# A minibinder for bacterial ATP synthase subunit delta

Target sequence: MSTVVAKRYAQAFFELTEEAGVSEIVQLYMSALDDLHRSSAEFRRLMTNPVITIAEKQRLLDLTLQAKVHAQTLNFLHFLADKQRLDWLPLITSAYMEMCFDRQGLLPATIESNVTLSKTQVEKISERFQQLTGKKIQPDIQVKAEMLGGFKVKINNMIFDHTVEAKLRKFKHSIIND

Starting binder: QSPEELLAAGRAFAAQRRVMANSQRRAFRGALRELRAERGLPPDPDDDALNAADEEGDKKDLRIIRRARQ

Here is the predicted structure of the unmutated complex.
Amino acid sequence: MSTVVAKRYAQAFFELTEEAGVSEIVQLYMSALDDLHRSSAEFRRLMTNPVITIAEKQRLLDLTLQAKVHAQTLNFLHFLADKQRLDWLPLITSAYMEMCFDRQGLLPATIESNVTLSKTQVEKISERFQQLTGKKIQPDIQVKAEMLGGFKVKINNMIFDHTVEAKLRKFKHSIIND
Amino acid sequence: QSPEELLAAGRAFAAQRRVMANSQRRAFRGALRELRAERGLPPDPDDDALNAADEEGDKKDLRIIRRARQ
Repeated sequence: MSTVVAKRYAQAFFELTEEAGVSEIVQLYMSALDDLHRSSAEFRRLMTNPVITIAEKQRLLDLTLQAKVHAQTLNFLHFLADKQRLDWLPLITSAYMEMCFDRQGLLPATIESNVTLSKTQVEKISERFQQLTGKKIQPDIQVKAEMLGGFKVKINNMIFDHTVEAKLRKFKHSIIND
Repeated sequence: QSPEELLAAGRAFAAQRRVMANSQRRAFRGALRELRAERGLPPDPDDDALNAADEEGDKKDLRIIRRARQ
């Protein structure tokens, strides 16, 4: 049920930032904060440790983020610290990002491939997923040299795996089971 | 709103996201260094190397951002 309440916090913050006309810049800062949370175990431990006081968490946020986020974002983080909800930060940032992209009519997609994809290849992938989802795709291409071939599309928490590795697994599985 | 514009926008947004996250991560390490100093503790010996790696990673992304604004 933390997902439902986390969405309520995100919705209220989104409405505040939309009313203030700053939702696009806050979107960037919330996205970066999500990256910080996912990439730094130290940050996660400090923000969720009950031995660390609310005031200490707020001071750490001030020292870390004051010049690196929009003021409304920092105020919102202080509010989450007051409510002892900083552990919901990844759910809240994810929901906020979804609300921003929904407002824009966009669906961000990470496309992983072992080689640089041509413009035509990216357009075909984007068109396919637009047909499936009904939203315009904003692709982010990432080259992963360790992949054997094909591509993988990540949309939010969904993965569409069209790699050679996935096709080999399906072939191997079908031989073993049938 | 063309496929080319959407691709460029997505690439620029991802680059901006990475640059901002690296900036926040460097600032976080600085904040921890200040708090350690207040307690008489030495700085983390890895701070300089991690900061340099973040700055090096930013070079590619800053070029992407600049080209998208042209």

The structures and binding outcomes described here are all computed, and none is measured.

## Toward the ends of the binder's first helix

Q: What does E38R do to the starting binder?

A: Predicted binding is essentially unchanged. Binder Glu38 forms a salt bridge with target Arg59, whereas arginine puts like charges together. The bridge therefore seems dispensable. The starting design remains the baseline, the best design so far, from which each mutant is made.

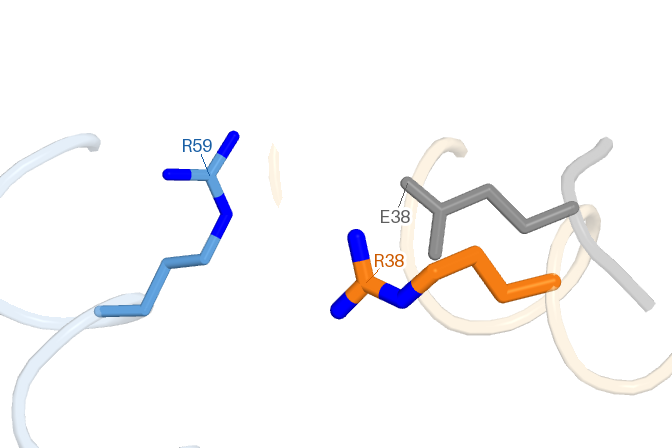
E38R beside target Arg59, with the old side chain gray, the new one orange and the target blue. Throughout, dashed lines are the polar contacts of just the one model drawn; only those that persist from model to model count as bonds in the text.

Q: How does L6K, early in the helix, fare?

A: Predicted affinity falls. Binder Leu6 lightly brushes the target's strands, while lysine lies against target Lys136. Repulsion may contribute, as may the loss of a hydrophobic side chain.

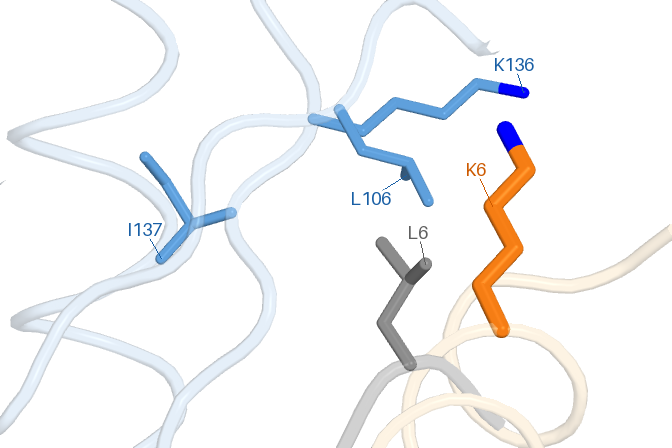
L6K with target Leu106, Lys136 and Ile137.

Q: What follows from L35E?

A: Predicted binding stays about level, and the change is not kept. Binder Leu35 only grazes target Arg59, Leu60 and Leu63, and glutamate finds no lasting partner. There is probably little contact here to lose.

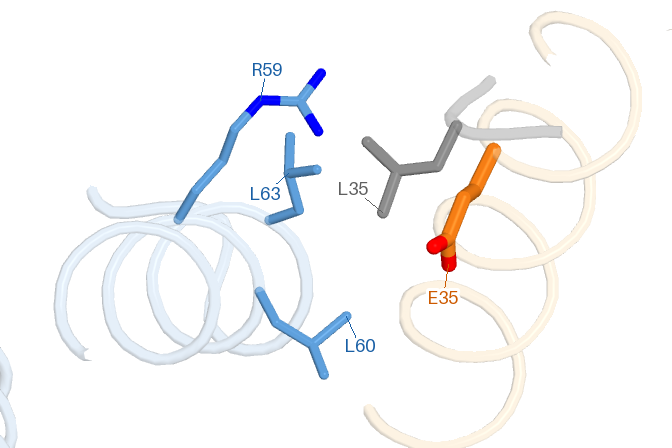
L35E with target Arg59, Leu60 and Leu63.

## Along the target's helices

Q: What happens with F13D/R36E?

A: Predicted binding is greatly reduced, and the mutant cannot be placed reliably on the target. In the baseline, binder Phe13 rests against target Gln27 and Leu28, and binder Arg36 skims target Glu42. Burying aspartate could be costly, as could bringing acids together, but the effects cannot be separated.

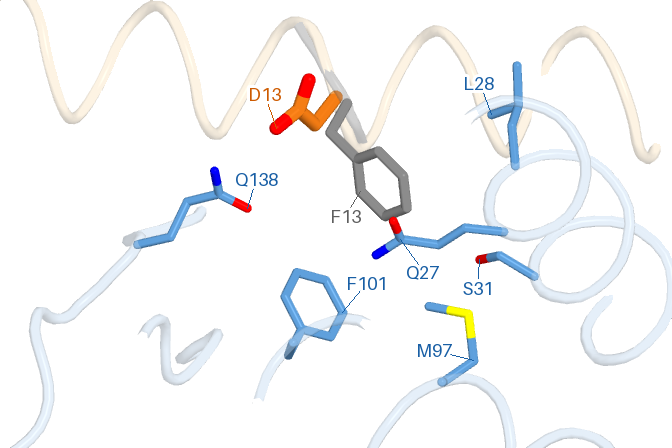
F13D laid onto the earlier pose, near target Gln27, Leu28, Met97 and Phe101.

Q: How does F28L/A31M compare with the baseline?

A: It is predicted to bind far more weakly, with no dependable bound arrangement. Binder Phe28 normally nestles among target Glu42, Phe43, Leu46, Leu60 and Thr64, while binder Ala31 meets target Leu63. Leucine may underfill this largely hydrophobic site, or methionine may crowd its edge.

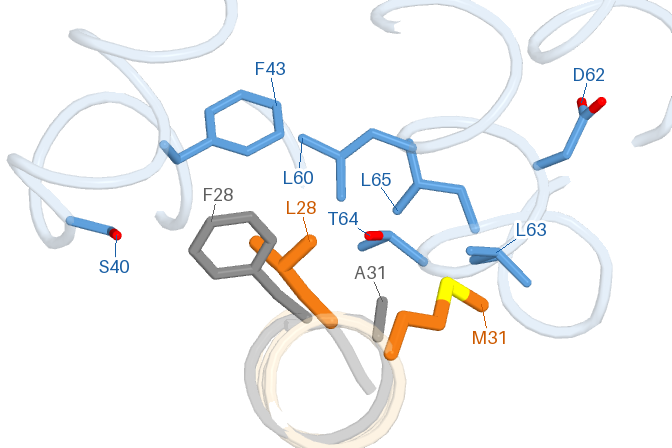
F28L/A31M laid onto the earlier pose, near target Phe43, Leu60, Leu63 and Thr64.

Q: What is the effect of A27G?

A: Predicted binding is improved, and this mutant becomes the baseline. Alanine contacts target Thr64 and Lys68, whereas glycine hardly touches the target. Meanwhile, binder Phe28 gains target Leu36, binder Ala31 gains target Leu60, and binder Leu6 settles against target Lys136. Glycine usually destabilizes helices, but removing the methyl group may let this one seat better.

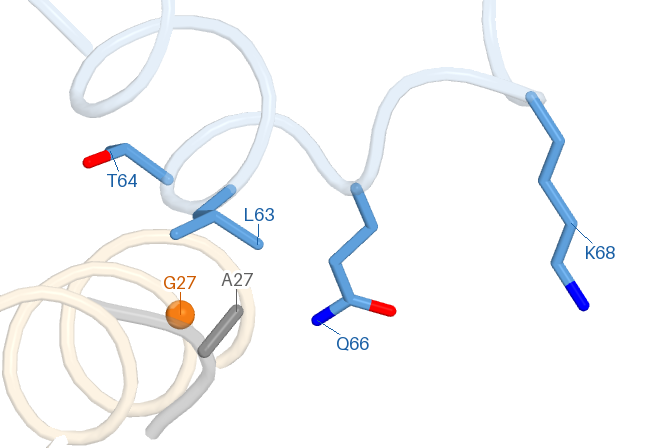
A27G with target Leu63, Thr64, Gln66 and Lys68.

Q: What does R39Y do?

A: Predicted affinity holds roughly steady, so the baseline stands. Neither side chain at this late helix position keeps hold of the target, which probably explains the tolerance.

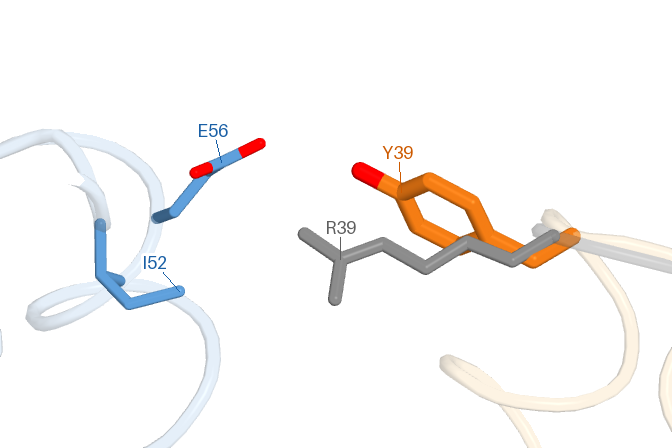
R39Y with target Ile52 and Glu56.

Q: How does Q16W fare?

A: Predicted affinity falls sharply. Both glutamine and tryptophan lie against target Leu28, but binder Pro3 loses target Glu123 and binder Phe13 loses target Gln27. The bulky ring may shift the helix, although the contacts do not fully explain so large a drop.

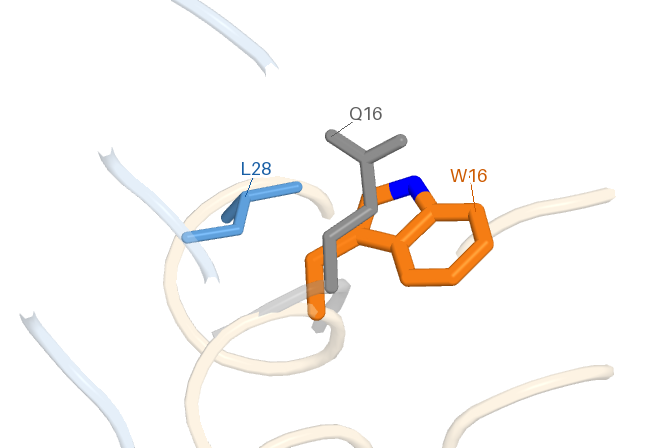
Q16W with target Leu28.

Q: What follows from G10H/R25T?

A: Predicted binding is much reduced, and the binder's placement becomes uncertain. In the baseline, binder Gly10 sits beside the target strand at Gln138 to Asp140, and binder Arg25 brushes target Asp35, Leu36 and Ser39. Histidine may lack room, and threonine is a poorer helix former than arginine. Either change could be responsible.

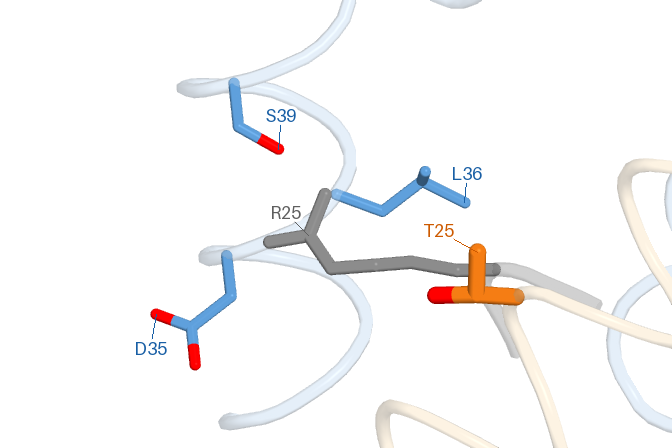
R25T laid onto the earlier pose, with target Asp35, Leu36 and Ser39.

Q: What happens with E34R?

A: Predicted binding is about the same, and glutamate stays. A salt bridge to target Arg59 gives way to neighboring positive charges, yet arginine still leans on target Leu63. That packing may matter more than the charge.

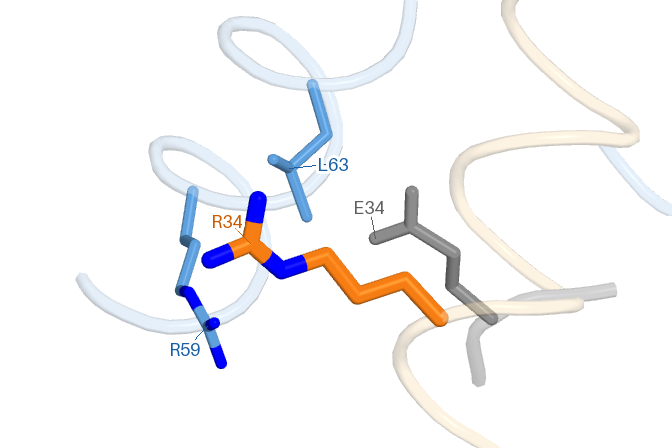
E34R with target Arg59 and Leu63.

## The target's strands and the neighboring helix

Q: What is the effect of L6E?

A: The mutant is predicted to bind more weakly. Glutamate keeps leucine's contact with target Lys136 but forms no salt bridge. Since both lysine and glutamate lower predicted affinity here, leucine's hydrophobic character is the likelier asset.

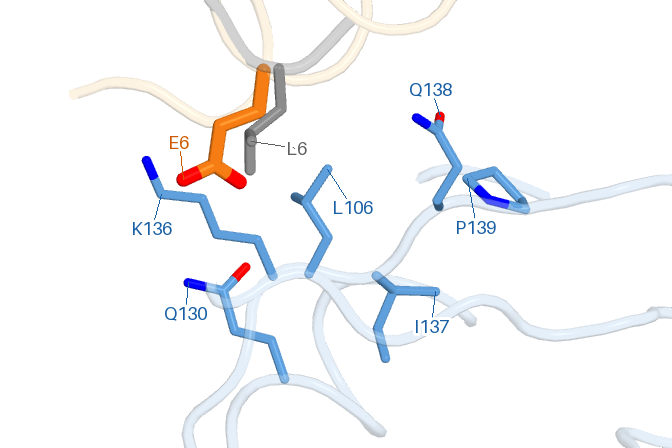
L6E with target residues including Leu106, Lys136 and Pro139.

Q: How does A21F, in mid-helix, compare?

A: Predicted affinity falls steeply, and no trustworthy complex emerges. Binder Ala21 makes only light contact with target Ala32 and Asp35, but the gap between the helices is probably too narrow for a phenyl ring.

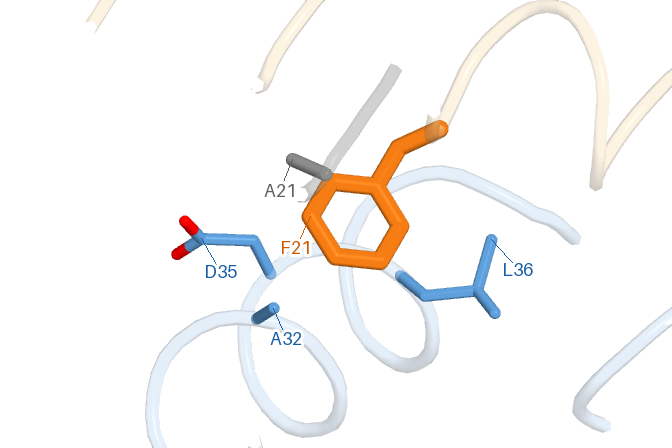
A21F with target Ala32, Asp35 and Leu36.

Q: What does F13L do?

A: Predicted affinity rises, and F13L joins A27G in the baseline. Phenylalanine touches target Gln27, Leu28 and Pro108, while leucine retains only Pro108. The contacts alone do not explain the gain, though a smaller hydrophobic group may fit more easily between helix and strand.

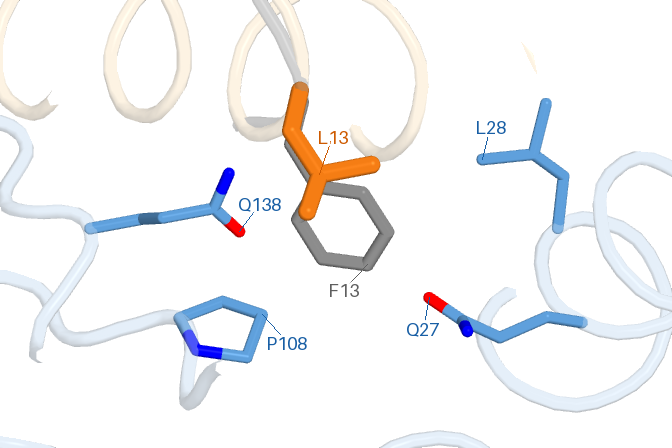
F13L with target Gln27, Leu28, Pro108 and Gln138.

## The edges and center of the interface

Q: How does E34A fare?

A: Predicted binding is greatly reduced. Alanine gives up both the salt bridge to target Arg59 and the packing against target Leu63. Because arginine is tolerated here on an earlier baseline, the probable requirement is a side chain long enough to reach Leu63.

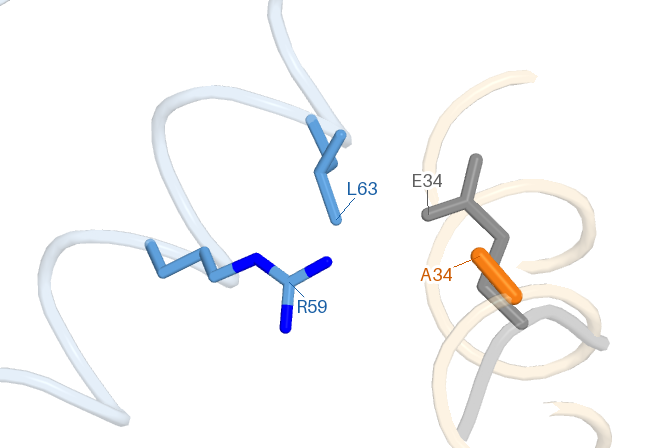
E34A with target Arg59 and Leu63.

Q: What follows from Q1P, in the binder's N-terminal loop?

A: Predicted binding is practically unchanged, and the baseline stands. Glutamine grazes target Leu106 and Lys136, and proline sits more firmly on Lys136. Binder Glu4, however, loses its packing against target Lys119, perhaps offsetting the gain.

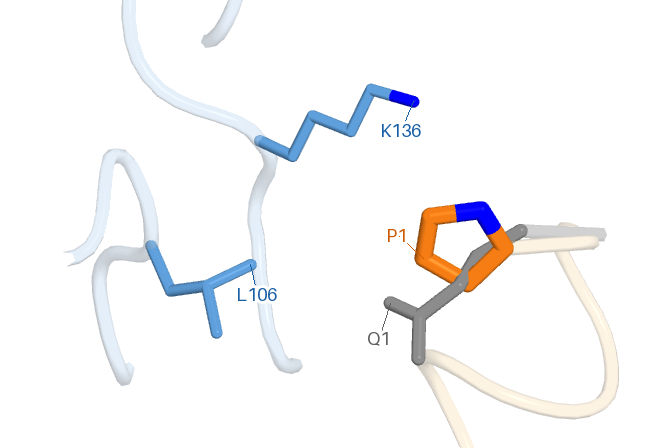
Q1P with target Leu106 and Lys136.

Q: What happens with Q1P/Q24V?

A: This mutant is predicted to bind more tightly, and both changes are kept. Proline again meets target Lys136. Binder Gln24 hydrogen-bonds to the backbone of target Tyr29 and Leu33. Valine forgoes those bonds, keeps contact with target Ala32 and Leu65, and reaches target Leu36, while binder Phe28 gains target Leu60. As Q1P alone is neutral, Q24V probably supplies the benefit by matching its nonpolar surroundings, although it is not tested alone.

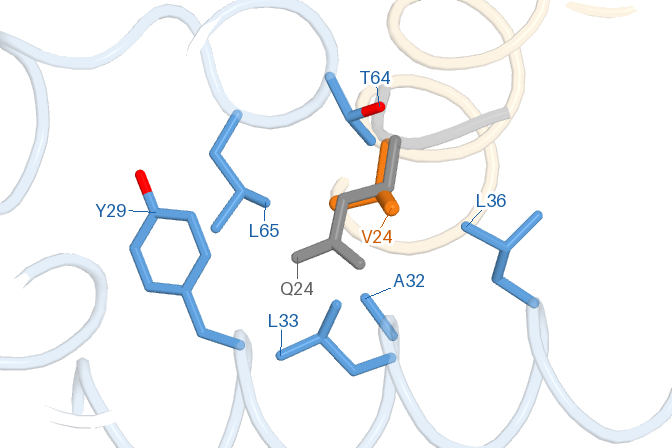
Q24V with target Tyr29, Ala32, Leu33, Leu36, Thr64 and Leu65.

## The whole interface

The best design carries Q1P/F13L/Q24V/A27G and is predicted to bind far more tightly than the start, with a confidently modelled interface.

Final binder: PSPEELLAAGRALAAQRRVMANSVRRGFRGALRELRAERGLPPDPDDDALNAADEEGDKKDLRIIRRARQ

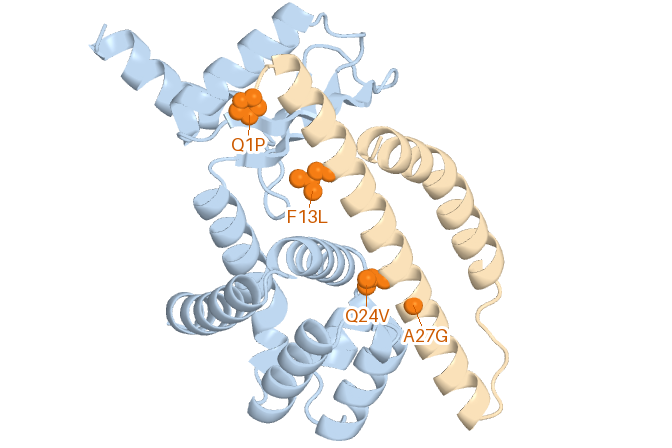
The final complex, with the target pale blue, the binder pale orange and the side chains changed from the start as orange spheres.

The predictions favor a long binder helix with a closely fitted nonpolar face. Binder Phe28 fills the site lined by target Leu36, Phe43, Leu46 and Leu60, while binder Met20 and Val24 cover the patch around target Ala32. Leucines at binder positions 6 and 13 suit the target's strands, and small residues suit binder positions 21 and 27. Binder position 34 appears to need enough length to reach target Leu63, whereas either salt bridge to target Arg59 can be given up individually.

The predictions argue against charge at binder position 6, tryptophan at 16, phenylalanine at 21 and alanine at 34. They also disfavor F13D/R36E, F28L/A31M and G10H/R25T, though only as pairs.